# Designing a minibinder for a glyoxalase-related protein

How can a small helical protein match a surface that mixes charged side chains, exposed hydrophobic groups and open backbone? Each needs a different partner, and covering a polar group means making up for the water it loses. That is the problem posed by this site on a glyoxalase-related protein domain-containing protein from Paracoccaceae.

Target sequence: MTVKTVKEAKAQAKRLADAMARAGNPVALSKAYELNAQAAGYADWNTMAAALKRPEAQGLALGDTVRGRYLGHPVTGRIHALRRKGAAHIDIEIALDEPVDVVESKAFSSLRRRVRATIGADGRSIGRRSDGVAHLELD

Starting 65-residue binder: DKKKELFKEFIKASNKITEEYETEFDELMKFPGSAPKELWSLAQDFYEEMSNLQKQFIKNLKKLQ

All structures and binding outcomes here are computed predictions, not measurements. Each round mutates the baseline, the best design so far, which stays in place unless a variant beats it. Target residues are marked as such; all others belong to the binder's two helices and connecting loop.

## Round 1: K16Q and L28F

In helix 1, Lys16 hydrogen-bonds to the backbone of target Val102, and Leu28 grazes target Lys85. How does binding respond to these mutations?

Result: Predicted binding is impaired. Gln16 bonds to the backbone of target Glu104 instead, while Phe28 stays peripheral. The contacts do not clearly explain the loss.

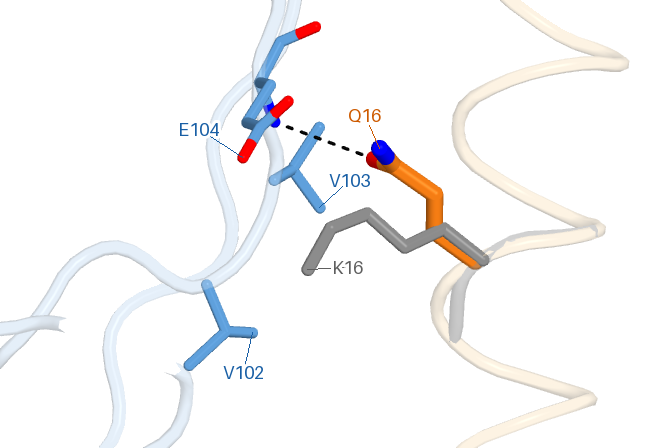
K16Q near target Val102, Val103 and Glu104, with the old side chain gray, the new one orange and target residues blue. Dashes in these pictures mark polar contacts in a single prediction; the description keeps to bonds found in a majority of the models.

## Round 2: E9N, A35Q, E38D and E49Q

Glu9 touches target Phe108, and Ala35 skims target Arg83. Glu38 forms salt bridges with target Arg83 and Lys85, as Glu49 does with target Arg112. Do we lose affinity?

Result: Yes, predicted affinity falls. The shorter Asp38 loses contact, and Gln49 keeps hydrogen bonding but cannot pair charges, which may contribute.

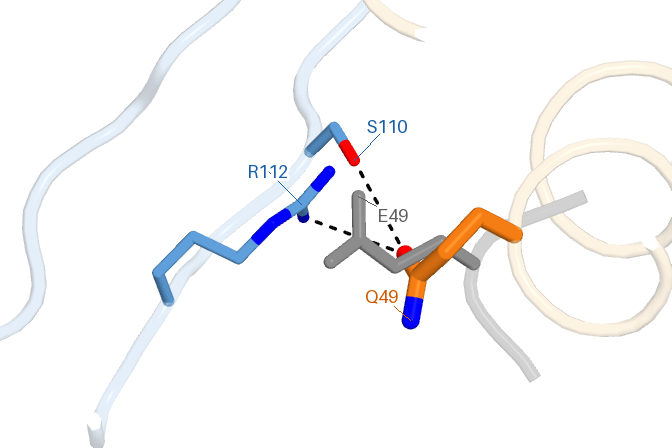
E49Q beside target Ser110 and Arg112.

## Round 3: I17L, L28A, A35I and L53M

Ile17 rests on target Val103 and Leu53 on target Phe108, while Leu28 and Ala35 hardly reach the target. How does binding shift, if at all?

Result: It shifts sharply downward in the model. Met53 keeps its partner, but Leu17 and Ala13 both leave target Val103, suggesting that shape matters at this hydrophobic patch.

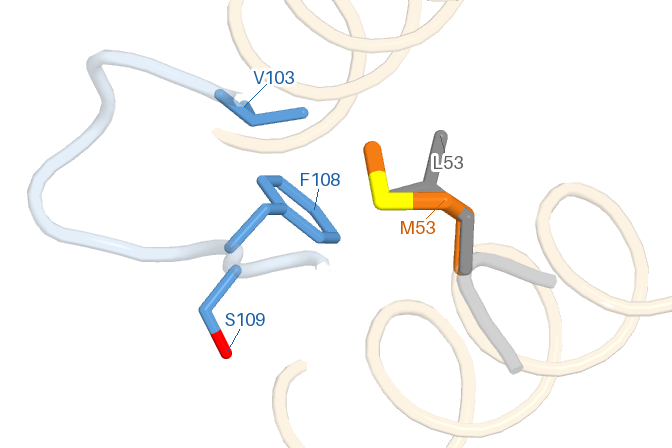
L53M beside target Val103, Phe108 and Ser109.

## Round 4: L6R and E27T

Leu6 lies against target Phe108, and Glu27 bonds to the backbone of target Thr118, Ile126 and Gly127. Does this variant bind worse than the baseline?

Result: No, they are predicted to be comparable. Arg6 makes only faint contact, and Thr27 loses the backbone bonds. New hydrogen bonds, including Glu19 to target Ser130, may compensate.

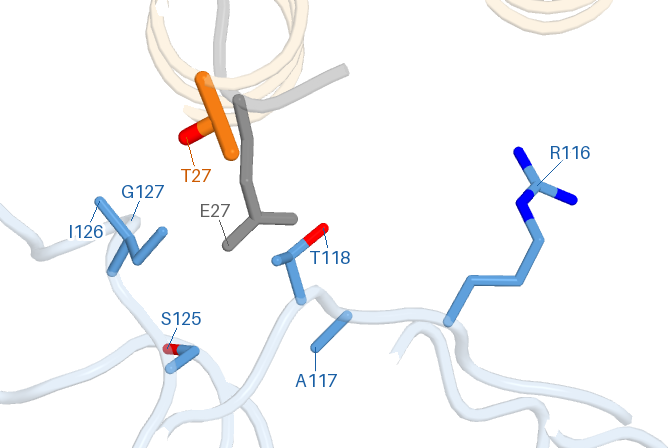
E27T beside target Thr118, Ile126 and Gly127.

## Round 5: K16Q, E20I, T23N and F31I

Lys16 bonds to target Val102, Glu20 pairs with target Arg112, Thr23 touches target His135, and Phe31 covers target Lys85, His89, Thr118 and Ile126. What happens to binding?

Result: Modelled binding weakens. Ile31 retains the ring's partners, but Ile20 cannot form a salt bridge, one plausible cost among these mutations.

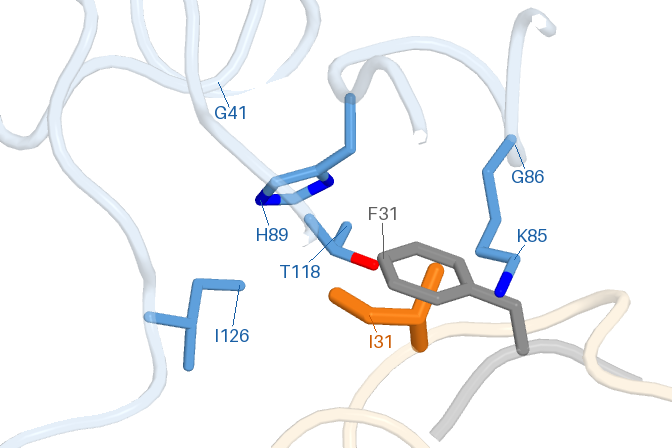
F31I among target Lys85, His89, Thr118 and Ile126.

## Round 6: F31A and S34Y

In the loop, Phe31 covers that same patch and Ser34 hydrogen-bonds to target Lys85. Does replacing them cost affinity?

Result: Yes, computed affinity drops. Ala31 no longer reaches target His89 or Ile126, and Tyr34 loses the hydrogen bond. Either change could loosen the loop's hold.

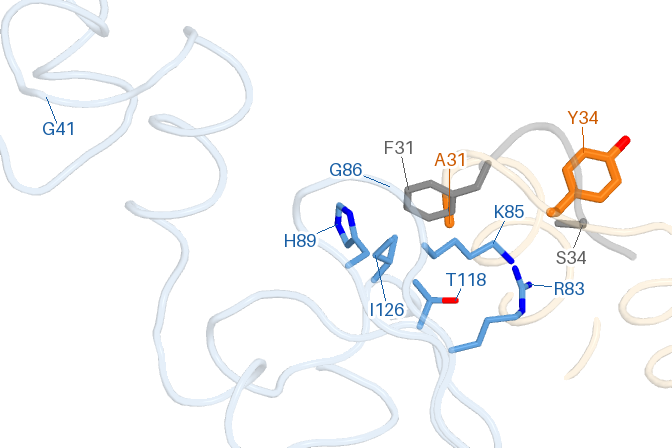
F31A and S34Y near target Arg83, Lys85, His89 and Ile126.

## Round 7: E27Q and E38L

Glu27 meets the target backbone around Thr118 and Gly127. In helix 2, Glu38 pairs with target Arg83 and Lys85 but sits near the negative target Asp91. Which way, if any, does binding move?

Result: Predicted binding moves upward, and both mutations enter the baseline. Gln27 bonds to the backbone of target Thr118 and Gly127, while Leu38 settles against target Asp91 and Glu93. An amide can both donate and accept hydrogen bonds, and leucine removes a likely charge repulsion. Either could account for the gain.

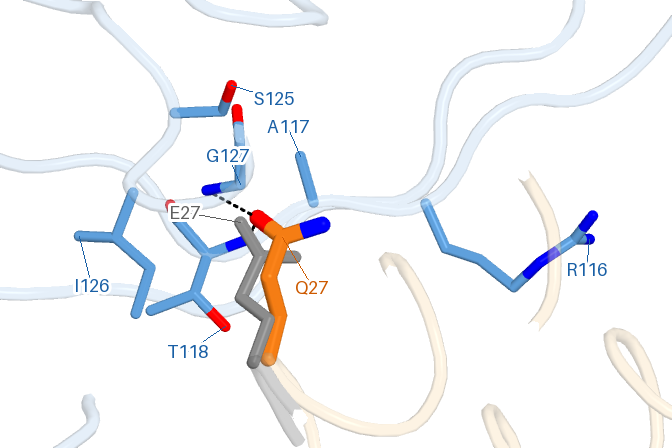
E27Q beside target Ala117, Thr118, Ile126 and Gly127.

## Round 8: K16H, E24H, K30L and L53K

Lys16 bonds to target Val102, Glu24 pairs with target Arg116, Lys30 touches target Ile126, and Leu53 meets target Phe108. Is this variant a weaker binder than the baseline?

Result: Yes, it is predicted to be far weaker, with no reliable bound arrangement. Placing charged Lys53 at a hydrophobic contact is one possible cause.

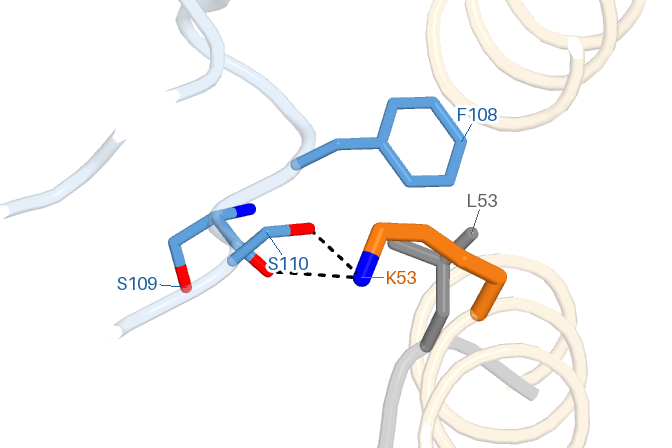
L53K near target Phe108, Ser109 and Ser110.

## Round 9: Q44H and E49L

Gln44 brushes target Arg114, while Glu49 bonds to target Ser110 and pairs with target Arg112. Do we give up affinity?

Result: Yes, predicted affinity falls steeply. His44 remains marginal, and Leu49 loses the polar interactions. As in round 2, the missing acid at position 49 is a likely cause.

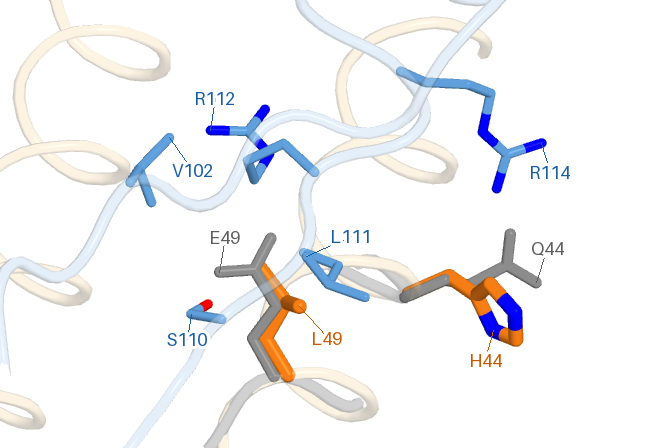
E49L and Q44H near target Ser110, Arg112 and Arg114.

## Round 10: E9K, K16R, Y21V and Q27L

Along helix 1, Glu9 touches target Phe108, Tyr21 leans on target Arg112, and Lys16 and Gln27 bond to the target backbone. Does binding shift?

Result: Computed binding shifts far downward. Arg16 lies near the like-charged target Arg129, Leu27 loses the hydrogen bonds, and Glu20 loses its salt bridge. Since round 4 tolerates lost bonds at position 27, the damage probably has several sources.

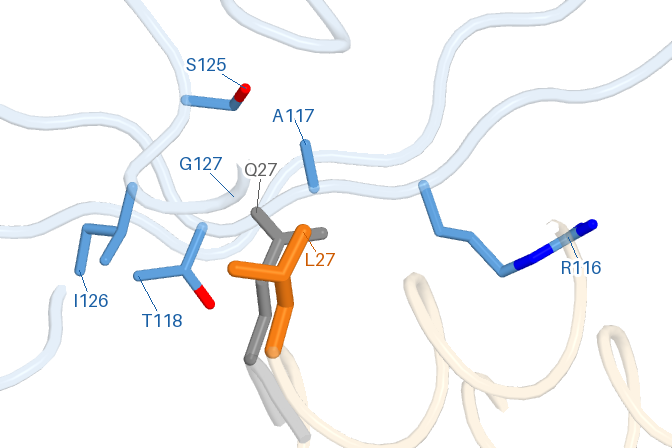
Q27L beside target Thr118, Ile126 and Gly127.

## Round 11: E20K and Q56L

Glu20 pairs with target Arg112. Gln56 touches target Phe108 and bonds to the backbone of target Ser109. Is binding poorer with these mutations?

Result: Yes, far poorer in the model, which cannot place the binder with confidence. Lys20 would plausibly repel target Arg112, and Leu56 has no polar side chain to offer.

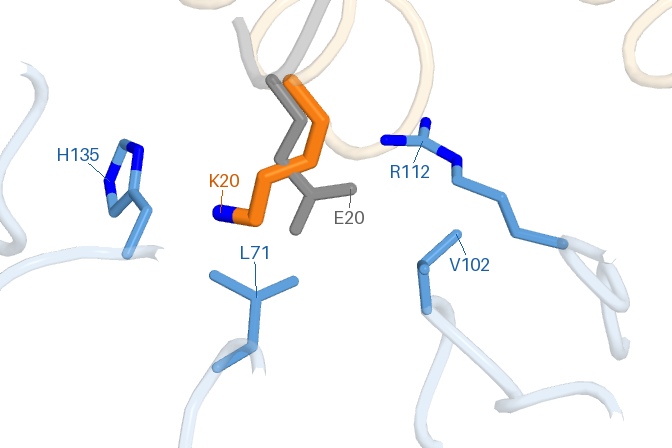
E20K near target Leu71, Arg112 and His135.

## Round 12: F10V, L38F, D45W and E49W

Phe10 meets target Phe108, and Leu38 touches target Asp91 and Glu93. Asp45 pairs with target Arg114 and Arg116, and Glu49 with target Arg112. How does binding fare?

Result: Predicted binding is severely impaired, and no dependable pose emerges. Exchanging acids for bulky tryptophans probably sacrifices charge pairing and crowds the interface.

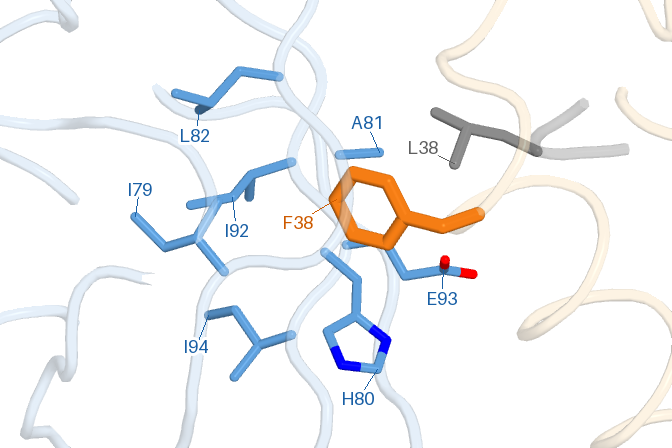
L38F, overlaid on the baseline pose, near target Ala81, Ile92 and Glu93.

## Round 13: M29F, S34M, S41A and L42N

Met29 grazes target Lys85, and Ser34 has a backbone bond with target Arg83. Ser41 bonds to target Glu93 and Arg116, and Leu42 touches that arginine. What is the effect on binding?

Result: Modelled binding is essentially unchanged. Ala41 rests on target Arg116 and Asn42 hydrogen-bonds to it, perhaps offsetting the lost serine bonds.

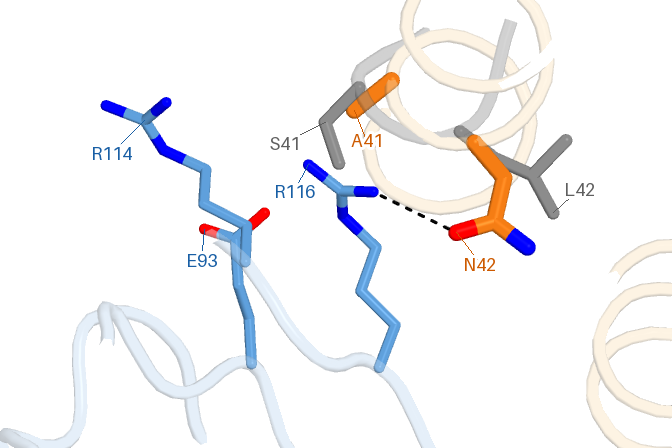
S41A and L42N beside target Glu93, Arg114 and Arg116.

## Round 14: E24Q, L38P, L42Y and D45E

Glu24, Leu42 and Asp45 gather around target Arg116, while Leu38 lies on target Asp91 and Glu93. Is affinity lost?

Result: Yes, predicted affinity drops greatly. Pro38 loses contact and may distort helix 2. Glu45 still pairs with target Arg116, but Gln24 offers only hydrogen bonds.

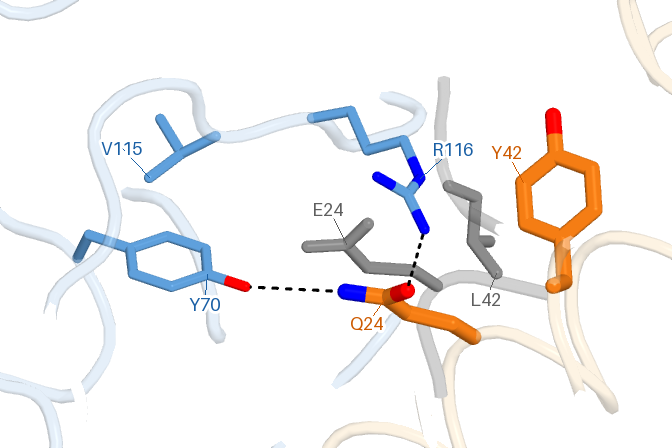
E24Q and L42Y near target Tyr70 and Arg116.

## Round 15: F10Y and L28F

Phe10 sits against target Phe108, and Leu28 has a backbone bond with target Lys85. How does binding move, if at all?

Result: It shows no real shift in the prediction. Tyr10 preserves the aromatic contact, and Phe28 adds packing against target Asp91, Arg116, Ala117 and Thr118. Extra contact need not bring a gain.

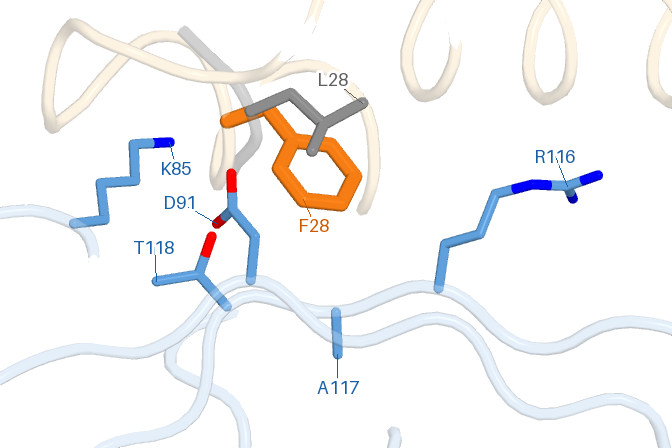
L28F among target Lys85, Asp91, Arg116 and Thr118.

## Round 16: E20I and E24Y

Glu20 forms a salt bridge with target Arg112, as Glu24 does with target Arg116. Does the variant bind less well than the baseline?

Result: Yes, it is expected to bind far less well, and its placement is uncertain. Removing both acids probably leaves helix 1 poorly matched to these arginines.

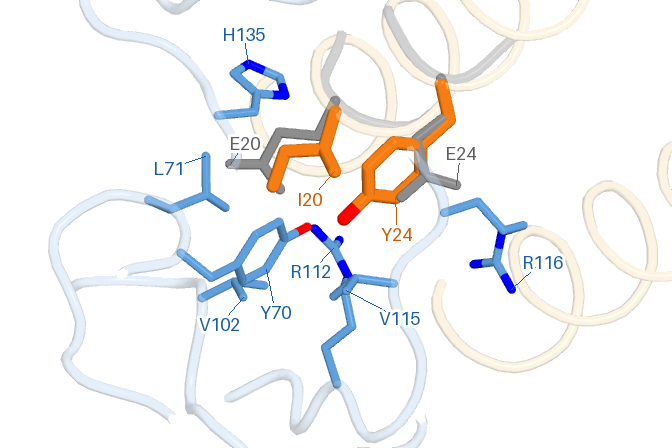
E20I and E24Y, overlaid on the baseline pose, near target Tyr70, Arg112 and Arg116.

## Round 17: E24K, S34P, D45N and F57Y

Glu24 and Asp45 pair with target Arg116, Ser34 bonds to target Arg83, and Phe57 touches target Phe108. What becomes of binding?

Result: Computed binding is greatly impaired, with no trustworthy pose. Reversing one charge and neutralising another beside an arginine may be responsible, though the other mutations could contribute.

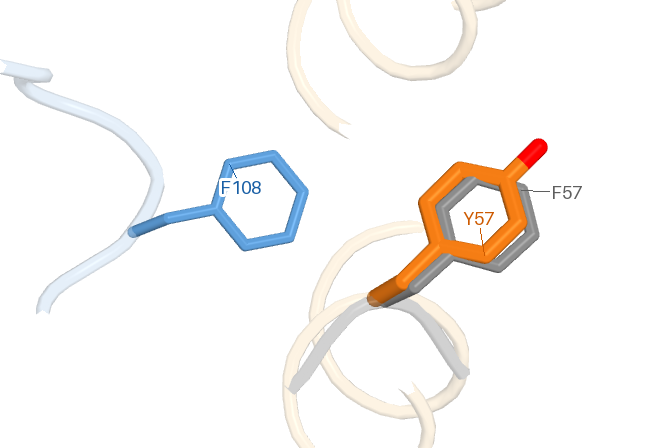
F57Y, overlaid on the baseline pose, beside target Phe108.

## Round 18: F31Q and D45Y

Phe31 covers target Lys85 and His89, and Asp45 pairs with target Arg114 and Arg116. Do we lose affinity here?

Result: Yes, modelled affinity falls. Gln31 bonds to target Lys85 but leaves target His89, and Tyr45 has no stable partner. Lost packing and lost salt bridges may both matter.

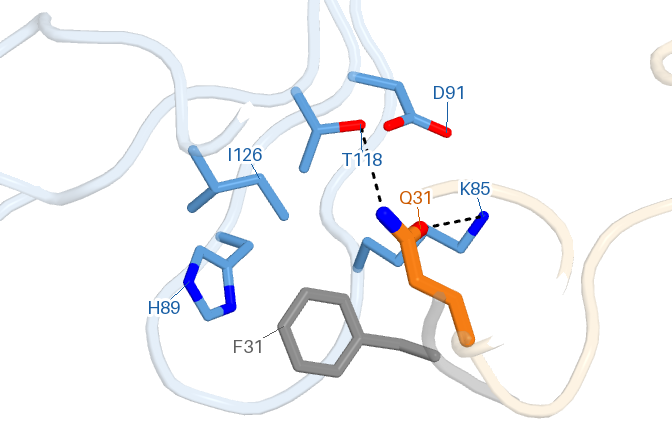
F31Q near target Lys85 and His89.

## Round 19: K16Q, A35N, S41A and Q54F

Lys16 bonds to the backbone of target Val102, Ala35 skims target Arg83 and Asp91, and Ser41 bonds to target Glu93 and Arg116. Gln54 makes no lasting contact. How does binding shift, if at all?

Result: Predicted binding shifts upward, and all four mutations are kept. Gln16 retains the backbone bond, Asn35 bonds to target Asp91, Ala41 rests on target Arg116, and Phe54 stays off the interface. The Asn35 bond may help, but no variant isolates it.

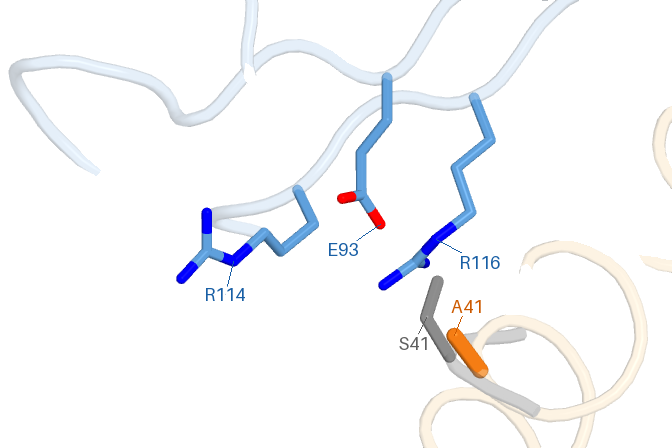
S41A beside target Glu93, Arg114 and Arg116.

## What this target wants from a binder

The best design carries K16Q, E27Q, A35N, E38L, S41A and Q54F. It is predicted to bind better than the start, with a confidently modelled interface.

Final sequence: DKKKELFKEFIKASNQITEEYETEFDQLMKFPGSNPKLLWALAQDFYEEMSNLFKQFIKNLKKLQ

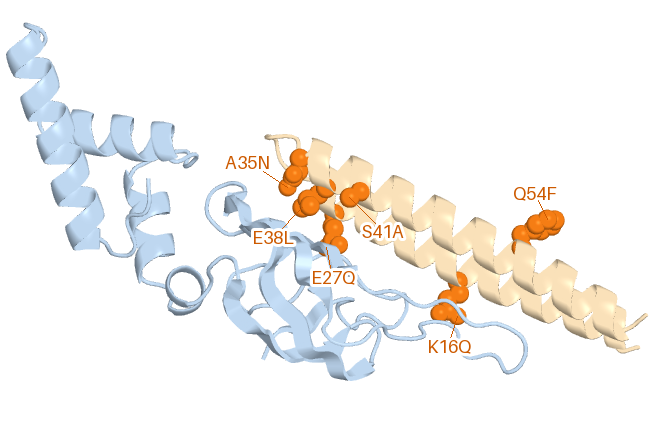
The final complex, with the target pale blue, the binder pale orange and side chains that differ from the start as orange spheres.

Because every round combines mutations, preferences at single positions are inferences. The predictions favor a hydrophobic cradle of Leu6, Phe10, Leu53 and Phe57 around target Phe108, with Ala13 and Ile17 against target Val103. They also favor acids facing arginines: Glu20 and Glu49 at target Arg112, and Asp45 at target Arg116. Glu24 can trade its salt bridge for hydrogen bonds to target Tyr70 and His135.

In and around the binder's loop, the predictions favor neutral side chains: Gln27 for the target backbone, bulky Phe31 over target Lys85 and His89, Asn35 by target Asp91, and Leu38 by target Glu93. They disfavor variants that remove the acids at positions 20, 45 or 49, put lysine at 20, 24 or 53, or introduce proline at 34 or 38.